# Tuning a nanobody against a bacterial chitooligosaccharide deacetylase

The chemical problem here is a mixed surface: helices bearing charged side chains, next to loops that offer backbone groups and scattered hydrophobic residues. A binder has to replace the water around those polar groups with well-placed partners while fitting against the nonpolar parts.

The target is a bacterial chitooligosaccharide deacetylase, possibly a single domain of it: MLSFDFDAETLWLSRDPDNARRPGTLSQGSYGSKVGVPMILEVLSDAGVMATFFVPGWTAEKHSGRLEMIVAKGHEVGHHGYLHEWVNPDQPEQEEEILVKGLEALKKTVGIVPTGYRSPAWETSPNMIGLLKRYSFFYDSSFMDTVNPYRHHLEDGSDGPIELPVHWSLDDAPFALFSVRAPRTIVTNDHILKVWQDEFREIYRWGGLFNLTMHPQVIGRPSRIALLREFIQWIQTFPGVWFAQGHQIAEAWDKSEN

The starting binder is a 122-residue nanobody (VHH): QVQLQESGGGLVQAGGSLRLSCAASGSISSNNIMGWYRQAPGKEREFVATIRSGGYADYADSVKGRFTISRDNAKNTVYLQMNSLKPEDTAVYYCAVLENGNSLREEDFDYWGQGTQVTVSS

Predicted structure:
């Protein structure tokens, strides 16, 4: 599964409201819309593969032209909150309000009603699975507790959404998203490629889910888009690999369990 | 493949009620959207309401609060309860199904019924 969190400016706007007055800071996110998304769509088209984009409601409203391009290419659009707000487990009404705002934004801008959810920063709450069930989400992609898909169950034992697990080692941001407030080494493509290739080889031996999380403002940088192209081509040398969207994986897993 | 059988259309006075139903035959995915579209004479087909297999519903603004969509997953049947009907609700109502997708766009729906006439007299 190739997946992209199309955060745009929301990553910075959510951390500090004062960032709305800081165009230099926001330009880090704007790059994802202006350059990153078009470049990613070209790479995916050239490879003949489909992907999943998790889109905050604010991004859908602000960057509707780019989101329309994603939809027009046939990629899945999933829910990524509204302004990339971190879930507050003490505020369940706010959690629902944010979910509804994201649903309305995707519906109004591009006519999409997402069946998949990914929580901003992979922050979760005790209420989230029950909330996703109430709004008829088919799958979630925010938990790190397994490699392979599984079904959530509510406290009453009823079926919840299917989980498509994630992990920080299968994410571009830990390697390549610099933060002045939490600085880290900007690593080479060879470092990133080696980590992802080692994970892919072992997951391939397992017959498991390889769920890669990327950010257009990160993977869409000049050298990083070349990394993405190289990695996809390398994966395509393996027999029996299925490049699938999140809803397709969840459905195939659900059928295999019954 | 999937065939859609609509029923419940007819003539009703303004302020009255009708209940439409649509049964889907054949095999559809567990993750589907069922819904209703309508077309008035000389107009384009427009969205009315959709409901997901999990029960989440979406409505057009023009029918919100007056129409209620529901479904019976065991029967693969969708219902549209239409209350407080107005002459402007007069149209052919089409049942539609989207397999394994996430769109409200008319062009993305996989299966369509033949339509049922609803006429609201003033």
């Amino acid at each position: 599964m190739l997946s992209f969190d199309f955060d745009a400016e929301t990553l910075w706007l959510s951390r500090d409201p004062d960032n709305a007055r800081r165009p230099g800071t926001l330009s880090q996110g704007s790059y994802g819309s202006k350059v990153g998304v078009p470049m990613i769509l070209e790479v995916l088209s050239d490879a003949g593969v489909m992907a999943t984009f998790f889109v905050p409601g604010w991004t859908a409203e602000k960057h509707s032209g780019r989101l329309e391009m994603i939809v027009a290419k046939g990629h899945e659009v999933g829910h990524h909150g509204y302004l990339h707000e971190w879930v507050n487990p003490d505020q369940p009404e706010q959690e629902e309000e944010i979910l509804v705002k994201g649903l309305e934004a995707l519906k109004k801008t591009v006519g999409i009603v997402p069946t998949g959810y990914r929580s901003p920063a992979w922050e979760t709450s005790p209420n989230m699975i029950g909330l996703l069930k109430r709004y008829s989400f088919f799958y979630d992609s925010s938990f790190m507790d397994t490699v392979n898909p599984y079904r959530h169950h509510l406290e009453d034992g009823s079926d919840g959404p299917i989980e498509l697990p994630v992990h920080w080692s299968l994410d571009d941001a830990p390697f390549a998203l610099f933060s002045v407030r939490a600085p880290r080494t900007i690593v080479t493509n060879d470092h990133i490629l080696k980590v992802w290739q080692d994970e892919f080889r072992e997951i391939y031996r397992w017959g498991g889910l390889f769920n890669l999380t990327m950010h257009p403002q990160v993977i869409g940088r000049p050298s990083r888009i070349a990394l993405l192209r190289e990695f996809i081509q390398w994966i395509q040398t393996f027999p029996g690999v299925w490049f699938a969207q999140g809803h397709q994986i969840a459905e195939a897993w659900d059928k295999s369990e019954n | 493949q999937v065939q859609l059988q609509e029923s419940g259309g007819g003539l009703v006075q303004a302020g009255g009620s009708l209940r439409l139903s649509c049964a889907a035959s054949g095999s559809i995915s567990s993750n589907n959207i069922m819904g209703w579209y309508r077309q008035a004479p000389g107009k384009e087909r427009e969205f009315v309401a959709t409901i997901r297999s999990g029960g989440y519903a979406d409505y057009a603004d023009s029918v919100k609060g007056r129409f209620t969509i529901s479904r019976d997953n065991a029967k693969n049947t969708v219902y549209l309860q239409m209350n407080s009907l107005k002459p402007e609700d007069t149209a052919v109502y089409y049942c539609a199904v989207l397999e394994n997708g996430n769109s409200l766009r008319e062009e993305d729906f996989d299966y369509w019924g033949q339509g049922t006439q609803v006429t609201v007299s003033s």

Numbering is sequential along each chain and follows no antibody scheme. All structures and binding outcomes here are computational estimates, and none has been measured. Each trial mutates the parent, meaning the best design so far, and is compared with it.

## 1. G54A

The binder's Gly54, in CDR2, hydrogen-bonds through its backbone to the target's Ser136. With alanine there, the design ranks worse and is dropped. It has no reliable docked structure to inspect, but the loop may need glycine's small size or unusual backbone angles.

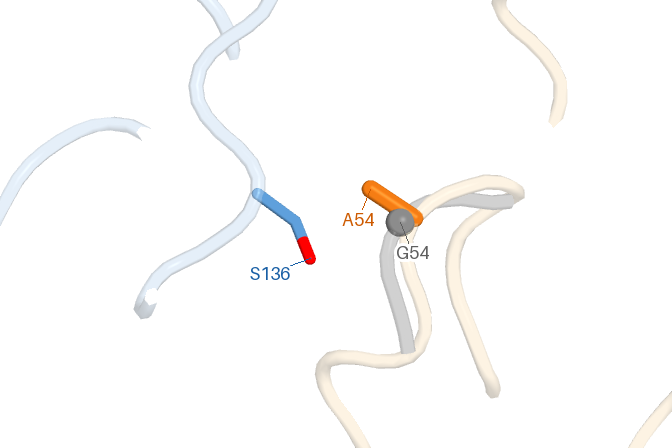
G54A beside the target's Ser136, with the old side chain in gray, the new one in orange and target residues in blue. The close-ups each come from a single predicted structure, whose polar contacts are dashed; only those that persist from model to model count as bonds in the text.

## 2. N102V

Asn102, in the binder's CDR3, hydrogen-bonds to the backbone of the target's Val77, pairs backbone to backbone with Val113 and rests on Pro114. Computed binding goes down with valine, so the parent stays. The variant's placement is uncertain; a short, branched hydrocarbon plausibly loses the side-chain hydrogen bond without reaching anything new.

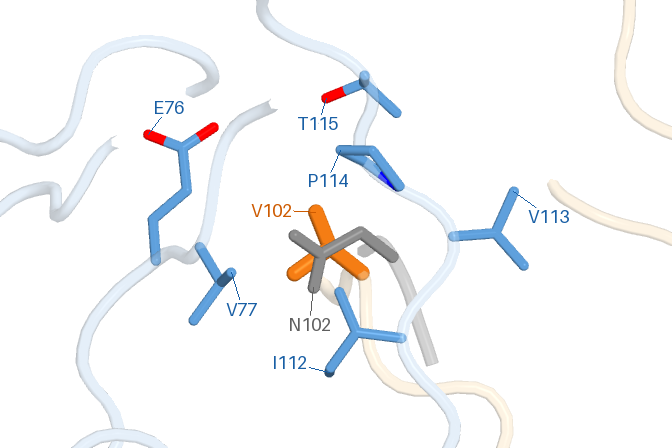
N102V laid onto the parent's pose, near the target's Glu76, Val77 and Ile112 to Thr115.

## 3. N100F + L104I

Both positions lie in CDR3. Asn100 hydrogen-bonds to the target's His247 and Glu251, while Leu104 lies against the target's Lys107 and Val113 and pairs with the Gly111 backbone. The calculation disfavors the pair, and no dependable binding geometry emerges. Phenylalanine may suit those polar partners poorly, but this trial cannot separate the two mutations.

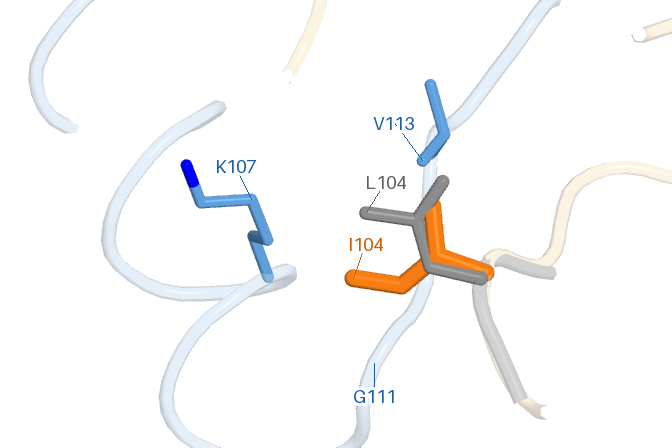
L104I beside the target's Lys107, Gly111 and Val113.

## 4. Y56E

The binder's Tyr56, in CDR2, leans on the target's Leu103 and Tyr135, and its backbone bonds to Ser136. Glutamate comes out behind in the prediction, with no trustworthy pose. A carboxylate is probably a poor replacement for a ring beside that hydrophobic patch.

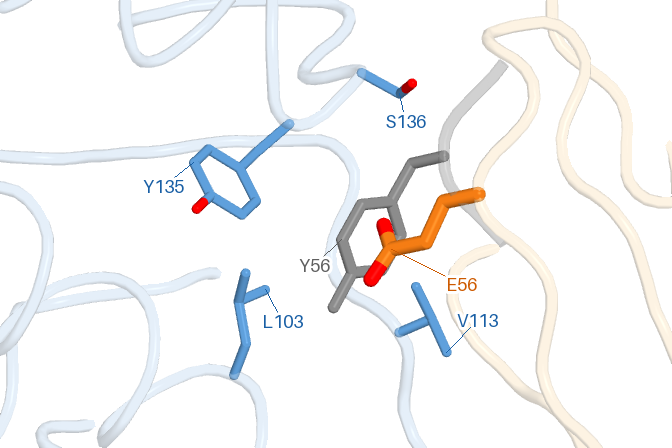
Y56E near the target's Leu103, Val113, Tyr135 and Ser136.

## 5. R52Q + Y56K

Arg52, also in CDR2, bonds to the backbone of the target's Val113 and Pro114 and lies along Val113, Thr115 and Ser136. Tyr56 covers the target's Leu103 and Tyr135. This variant ranks worse and is set aside. Its docking is unresolved, and although both changes remove a flat group from this patch, either could be responsible.

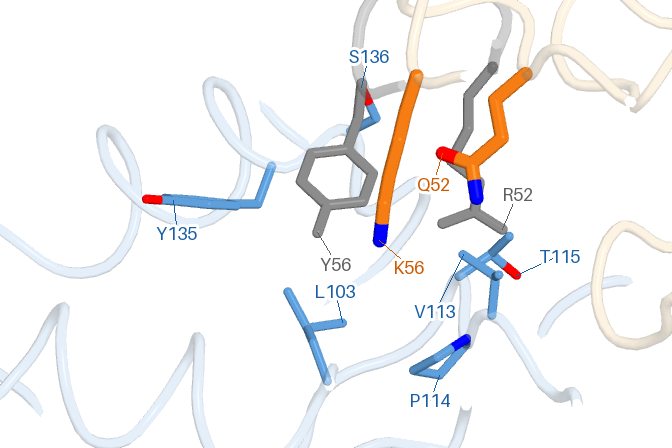
R52Q + Y56K near the target's Leu103, Val113 to Thr115, Tyr135 and Ser136.

## 6. N102Y

The parent still has Asn102, touching the target's Val77, Val113 and Pro114. With tyrosine, computed binding goes up sharply, and this design becomes the parent.

The ring settles against the target's Glu76, Ile112 and His247, new hydrogen bonds reach the backbone of Gly74 and His75, and the pairing with Val113 survives. Tyrosine likely works by offering a broad surface with a polar tip, at a reach that asparagine and valine lack.

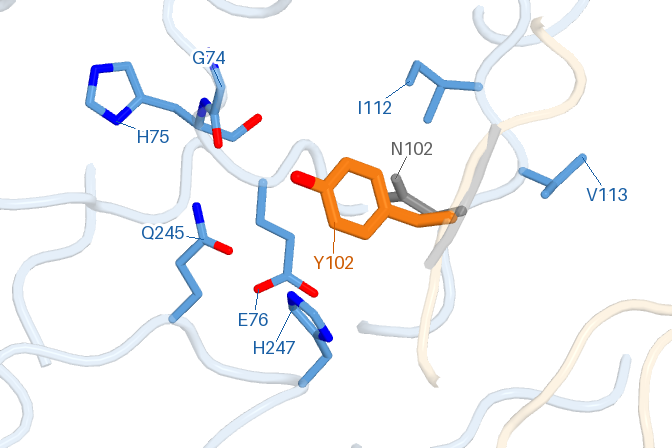
N102Y among the target's Gly74 to Glu76, Ile112, Val113, Gln245 and His247.

## 7. S30R + G54R

In this parent, Ser30 of CDR1 hydrogen-bonds to the target's Asp254, and Gly54 to the target's Ser136. The double arginine variant ranks far worse and cannot be placed with confidence. Since even alanine is disfavored at 54, crowding there is a reasonable suspect, though neither mutation is isolated.

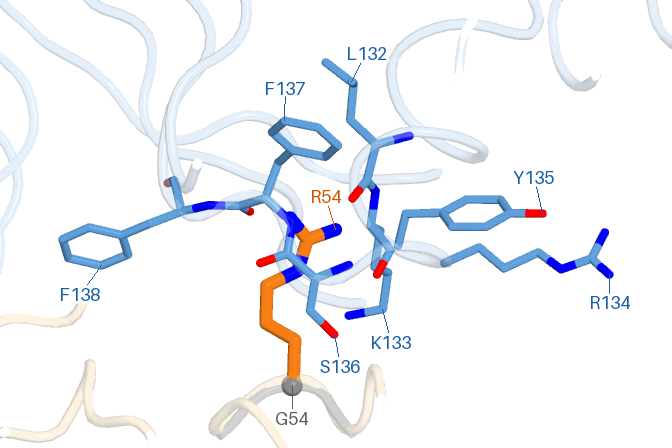
G54R laid onto the parent's pose, beside the target's Leu132 to Phe138.

## 8. Y56R

The binder's Tyr56 now rests on the target's Tyr135 and keeps its backbone bond to Ser136. Arginine is strongly disfavored by the calculation, so the parent is unchanged. No convincing complex is predicted. Losing the ring contact may be costly in this particular background.

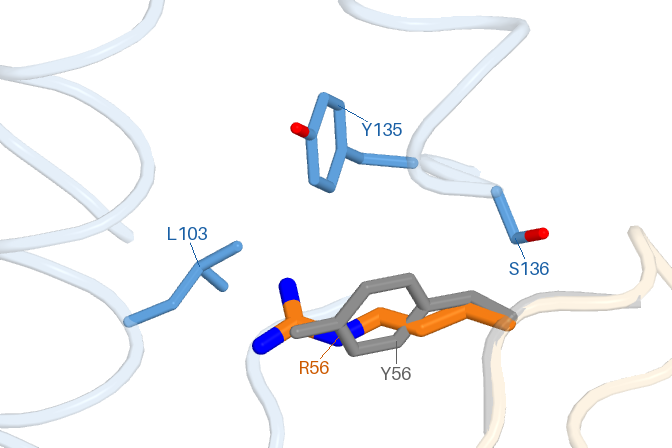
Y56R laid onto the parent's pose, near the target's Leu103, Tyr135 and Ser136.

## 9. S30R + Y56R

This combination replaces Ser30, which bonds to the target's Asp254, and Tyr56, which touches the target's Tyr135 and Ser136. It comes out far behind in the prediction, again without a settled pose. Y56R alone already causes a large drop, so we learn little about Arg30 beyond its failure to rescue the design.

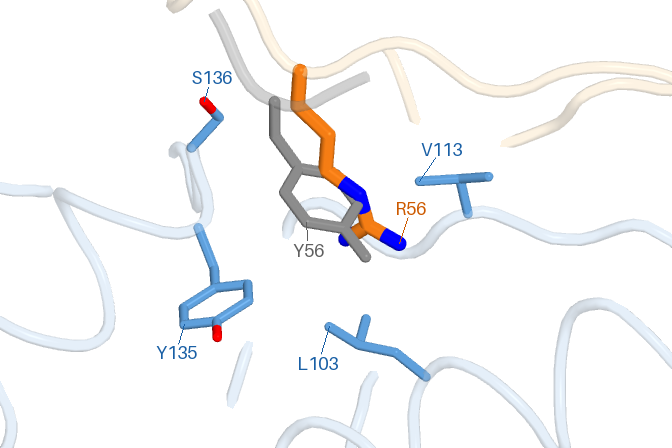
Y56R near the target's Leu103, Val113, Tyr135 and Ser136.

## 10. L98N + L104I

Leu98, in CDR3, has no consistent contact with the target. Leu104 meets the target's Lys107 and Val113 and pairs with the Gly111 backbone. The variant ranks better, and both mutations carry forward.

Ile104 keeps those contacts and adds packing against Gly111, while Asn98 still has no steady partner. Elsewhere, the binder's Ser30 and Asn31 gain hydrogen bonds to the target's Glu251 and Thr115, respectively, while the binder's Tyr59 and Asn100 lose bonds to Lys107 and His247. That suggests a small reseating of the loops, attributable to neither mutation alone. Isoleucine at 104 is evidently acceptable here, despite trial 3.

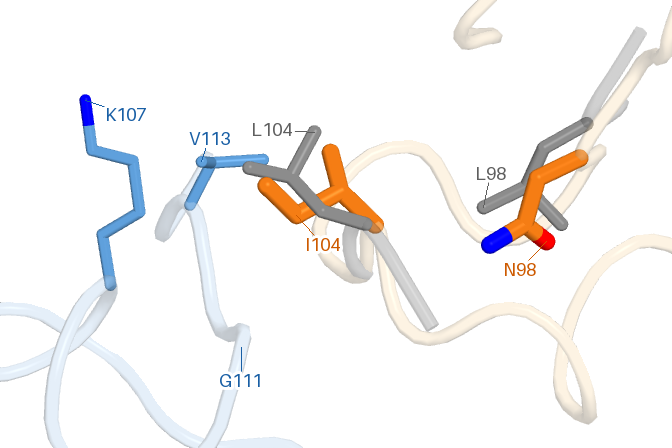
L98N + L104I, with the target's Lys107, Gly111 and Val113.

## 11. G54F + Y102S

Gly54 holds its backbone bond to the target's Ser136. Tyr102 sits against the target's Glu76, Ile112, Thr115 and His247 and pairs with Val113. Computed binding falls steeply, and the variant is discarded. The model gives no firm arrangement, but both changes are suspect: one adds bulk at the glycine, and the other removes the ring favored in trial 6.

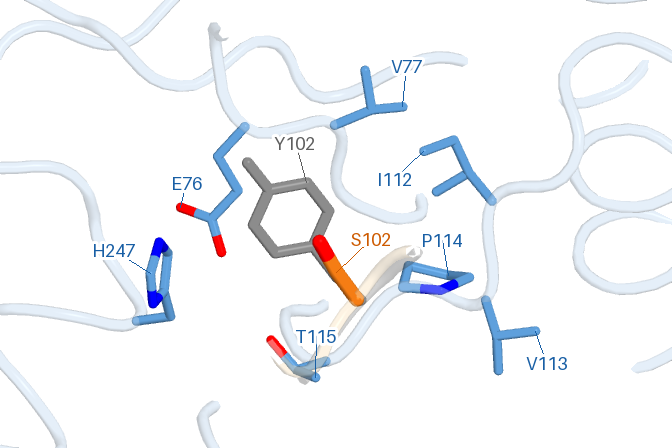
Y102S among the target's Glu76, Val77, Ile112 to Thr115 and His247.

## 12. I28L + Y56R

Ile28, in CDR1, makes no lasting target contact, and Tyr56 still touches the target's Tyr135 and Ser136. The pair is favored by the calculation and gives the new parent.

Arg56 retains both contacts and adds hydrogen bonds to the backbone of the target's Pro114 and Tyr135, as befits a long side chain ending in hydrogen-bond donors. The binder's Arg52 gives up its bond to Pro114 and gains one to Thr115. Leu28 has no regular contact either.

Y56R is strongly disfavored in trials 8 and 9, so context matters. This design also carries I28L, L98N and L104I, and the contacts do not reveal which makes the difference.

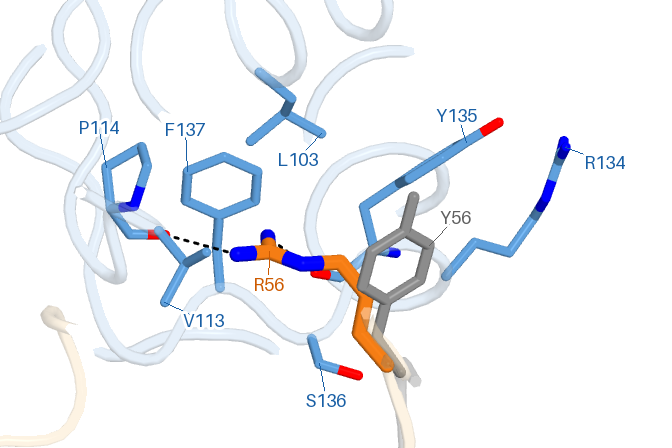
Y56R among the target's Leu103, Val113, Pro114 and Arg134 to Phe137.

## 13. S30R + R52L

The binder's Ser30 bonds to the target's Glu251 and Asp254. Arg52 bonds to the target's Thr115 and the Val113 backbone, and lies against Ser136. This design comes out ahead in the prediction, and both mutations are kept.

Arg30 forms a salt bridge with Asp254 and stretches along Glu251, Asp254 and Lys255, a sensible match for this largely acidic helix surface. Leu52 keeps only the packing on Ser136, while the binder's Gly101 gains a backbone bond to Thr115. Arg56 may have made Arg52's backbone bonding dispensable. Credit cannot be divided, and the earlier S30R losses may reflect its partner mutations or the older background.

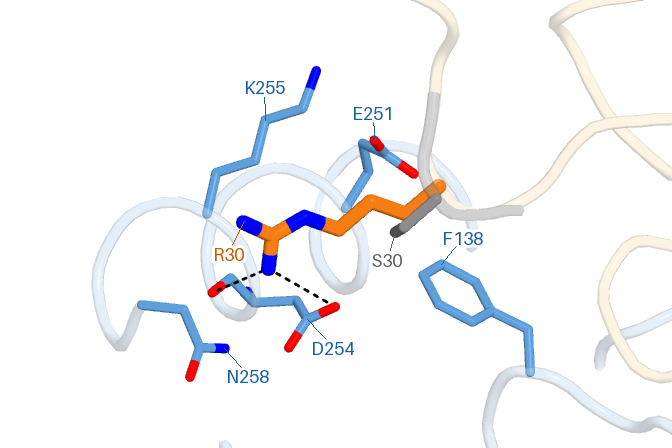
S30R near the target's Phe138, Glu251, Asp254, Lys255 and Asn258.

## 14. L52T + N100S

Leu52 rests on the target's Ser136, and Asn100 lies against the target's His247 and bonds to it through the backbone. The variant ranks worse, so the parent stands.

Thr52 only grazes Ser136, and Ser100 keeps the backbone bond but loses the packing. The binder's Gly55 and Gly101 lose their bonds to Ser136 and Thr115, and its Arg56 no longer packs against Tyr135. Shortening both side chains probably loosens the surrounding fit.

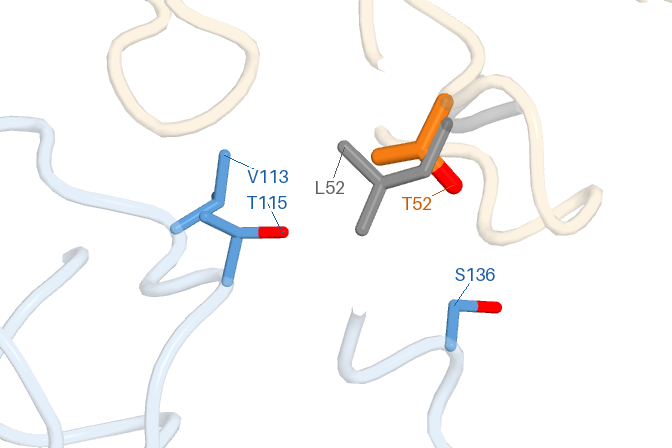
L52T near the target's Val113, Thr115 and Ser136.

## What this target wants

The best design comes from trial 13 and carries I28L + S30R + R52L + Y56R + L98N + N102Y + L104I. It ranks far better than the start, with a confidently predicted interface.

Its sequence is: QVQLQESGGGLVQAGGSLRLSCAASGSLSRNNIMGWYRQAPGKEREFVATILSGGRADYADSVKGRFTISRDNAKNTVYLQMNSLKPEDTAVYYCAVNENGYSIREEDFDYWGQGTQVTVSS

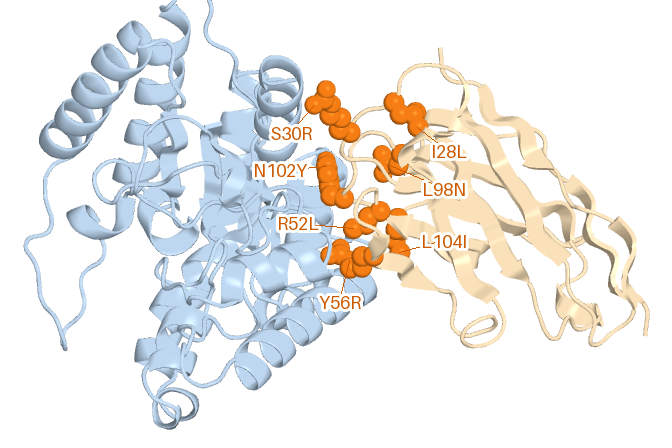
The final complex, with the target in pale blue, the binder in pale orange and side chains that differ from the start as orange spheres.

The predictions most clearly favor tyrosine at binder position 102, packed against the target's Glu76, Ile112 and His247. Around it, the binder's Gly101, Tyr102 and Ile104 make backbone bonds to the target's Thr115, Val113 and Gly111. Position 104 takes a branched hydrophobic side chain, and asparagine at 100 supplies contact with His247.

In CDR2, the predictions favor keeping Gly54, which joins Gly55 in bonding to the target's Ser136. Position 56 needs enough surface to cover the target's Tyr135: tyrosine serves, and arginine is favored only in the later background, where leucine also fits at 52. The modelled salt bridges pair the binder's Arg30, Asp58 and Arg105 with the target's Asp254, Lys107 and Glu68, though the last two pairs are untested by mutation.

The calculations argue against side chains at 54, glutamate at 56, small residues at 102, and shortening 52 and 100 together. They also show that a mutation disfavored in one parent can deserve another try once the rest of the binder has changed.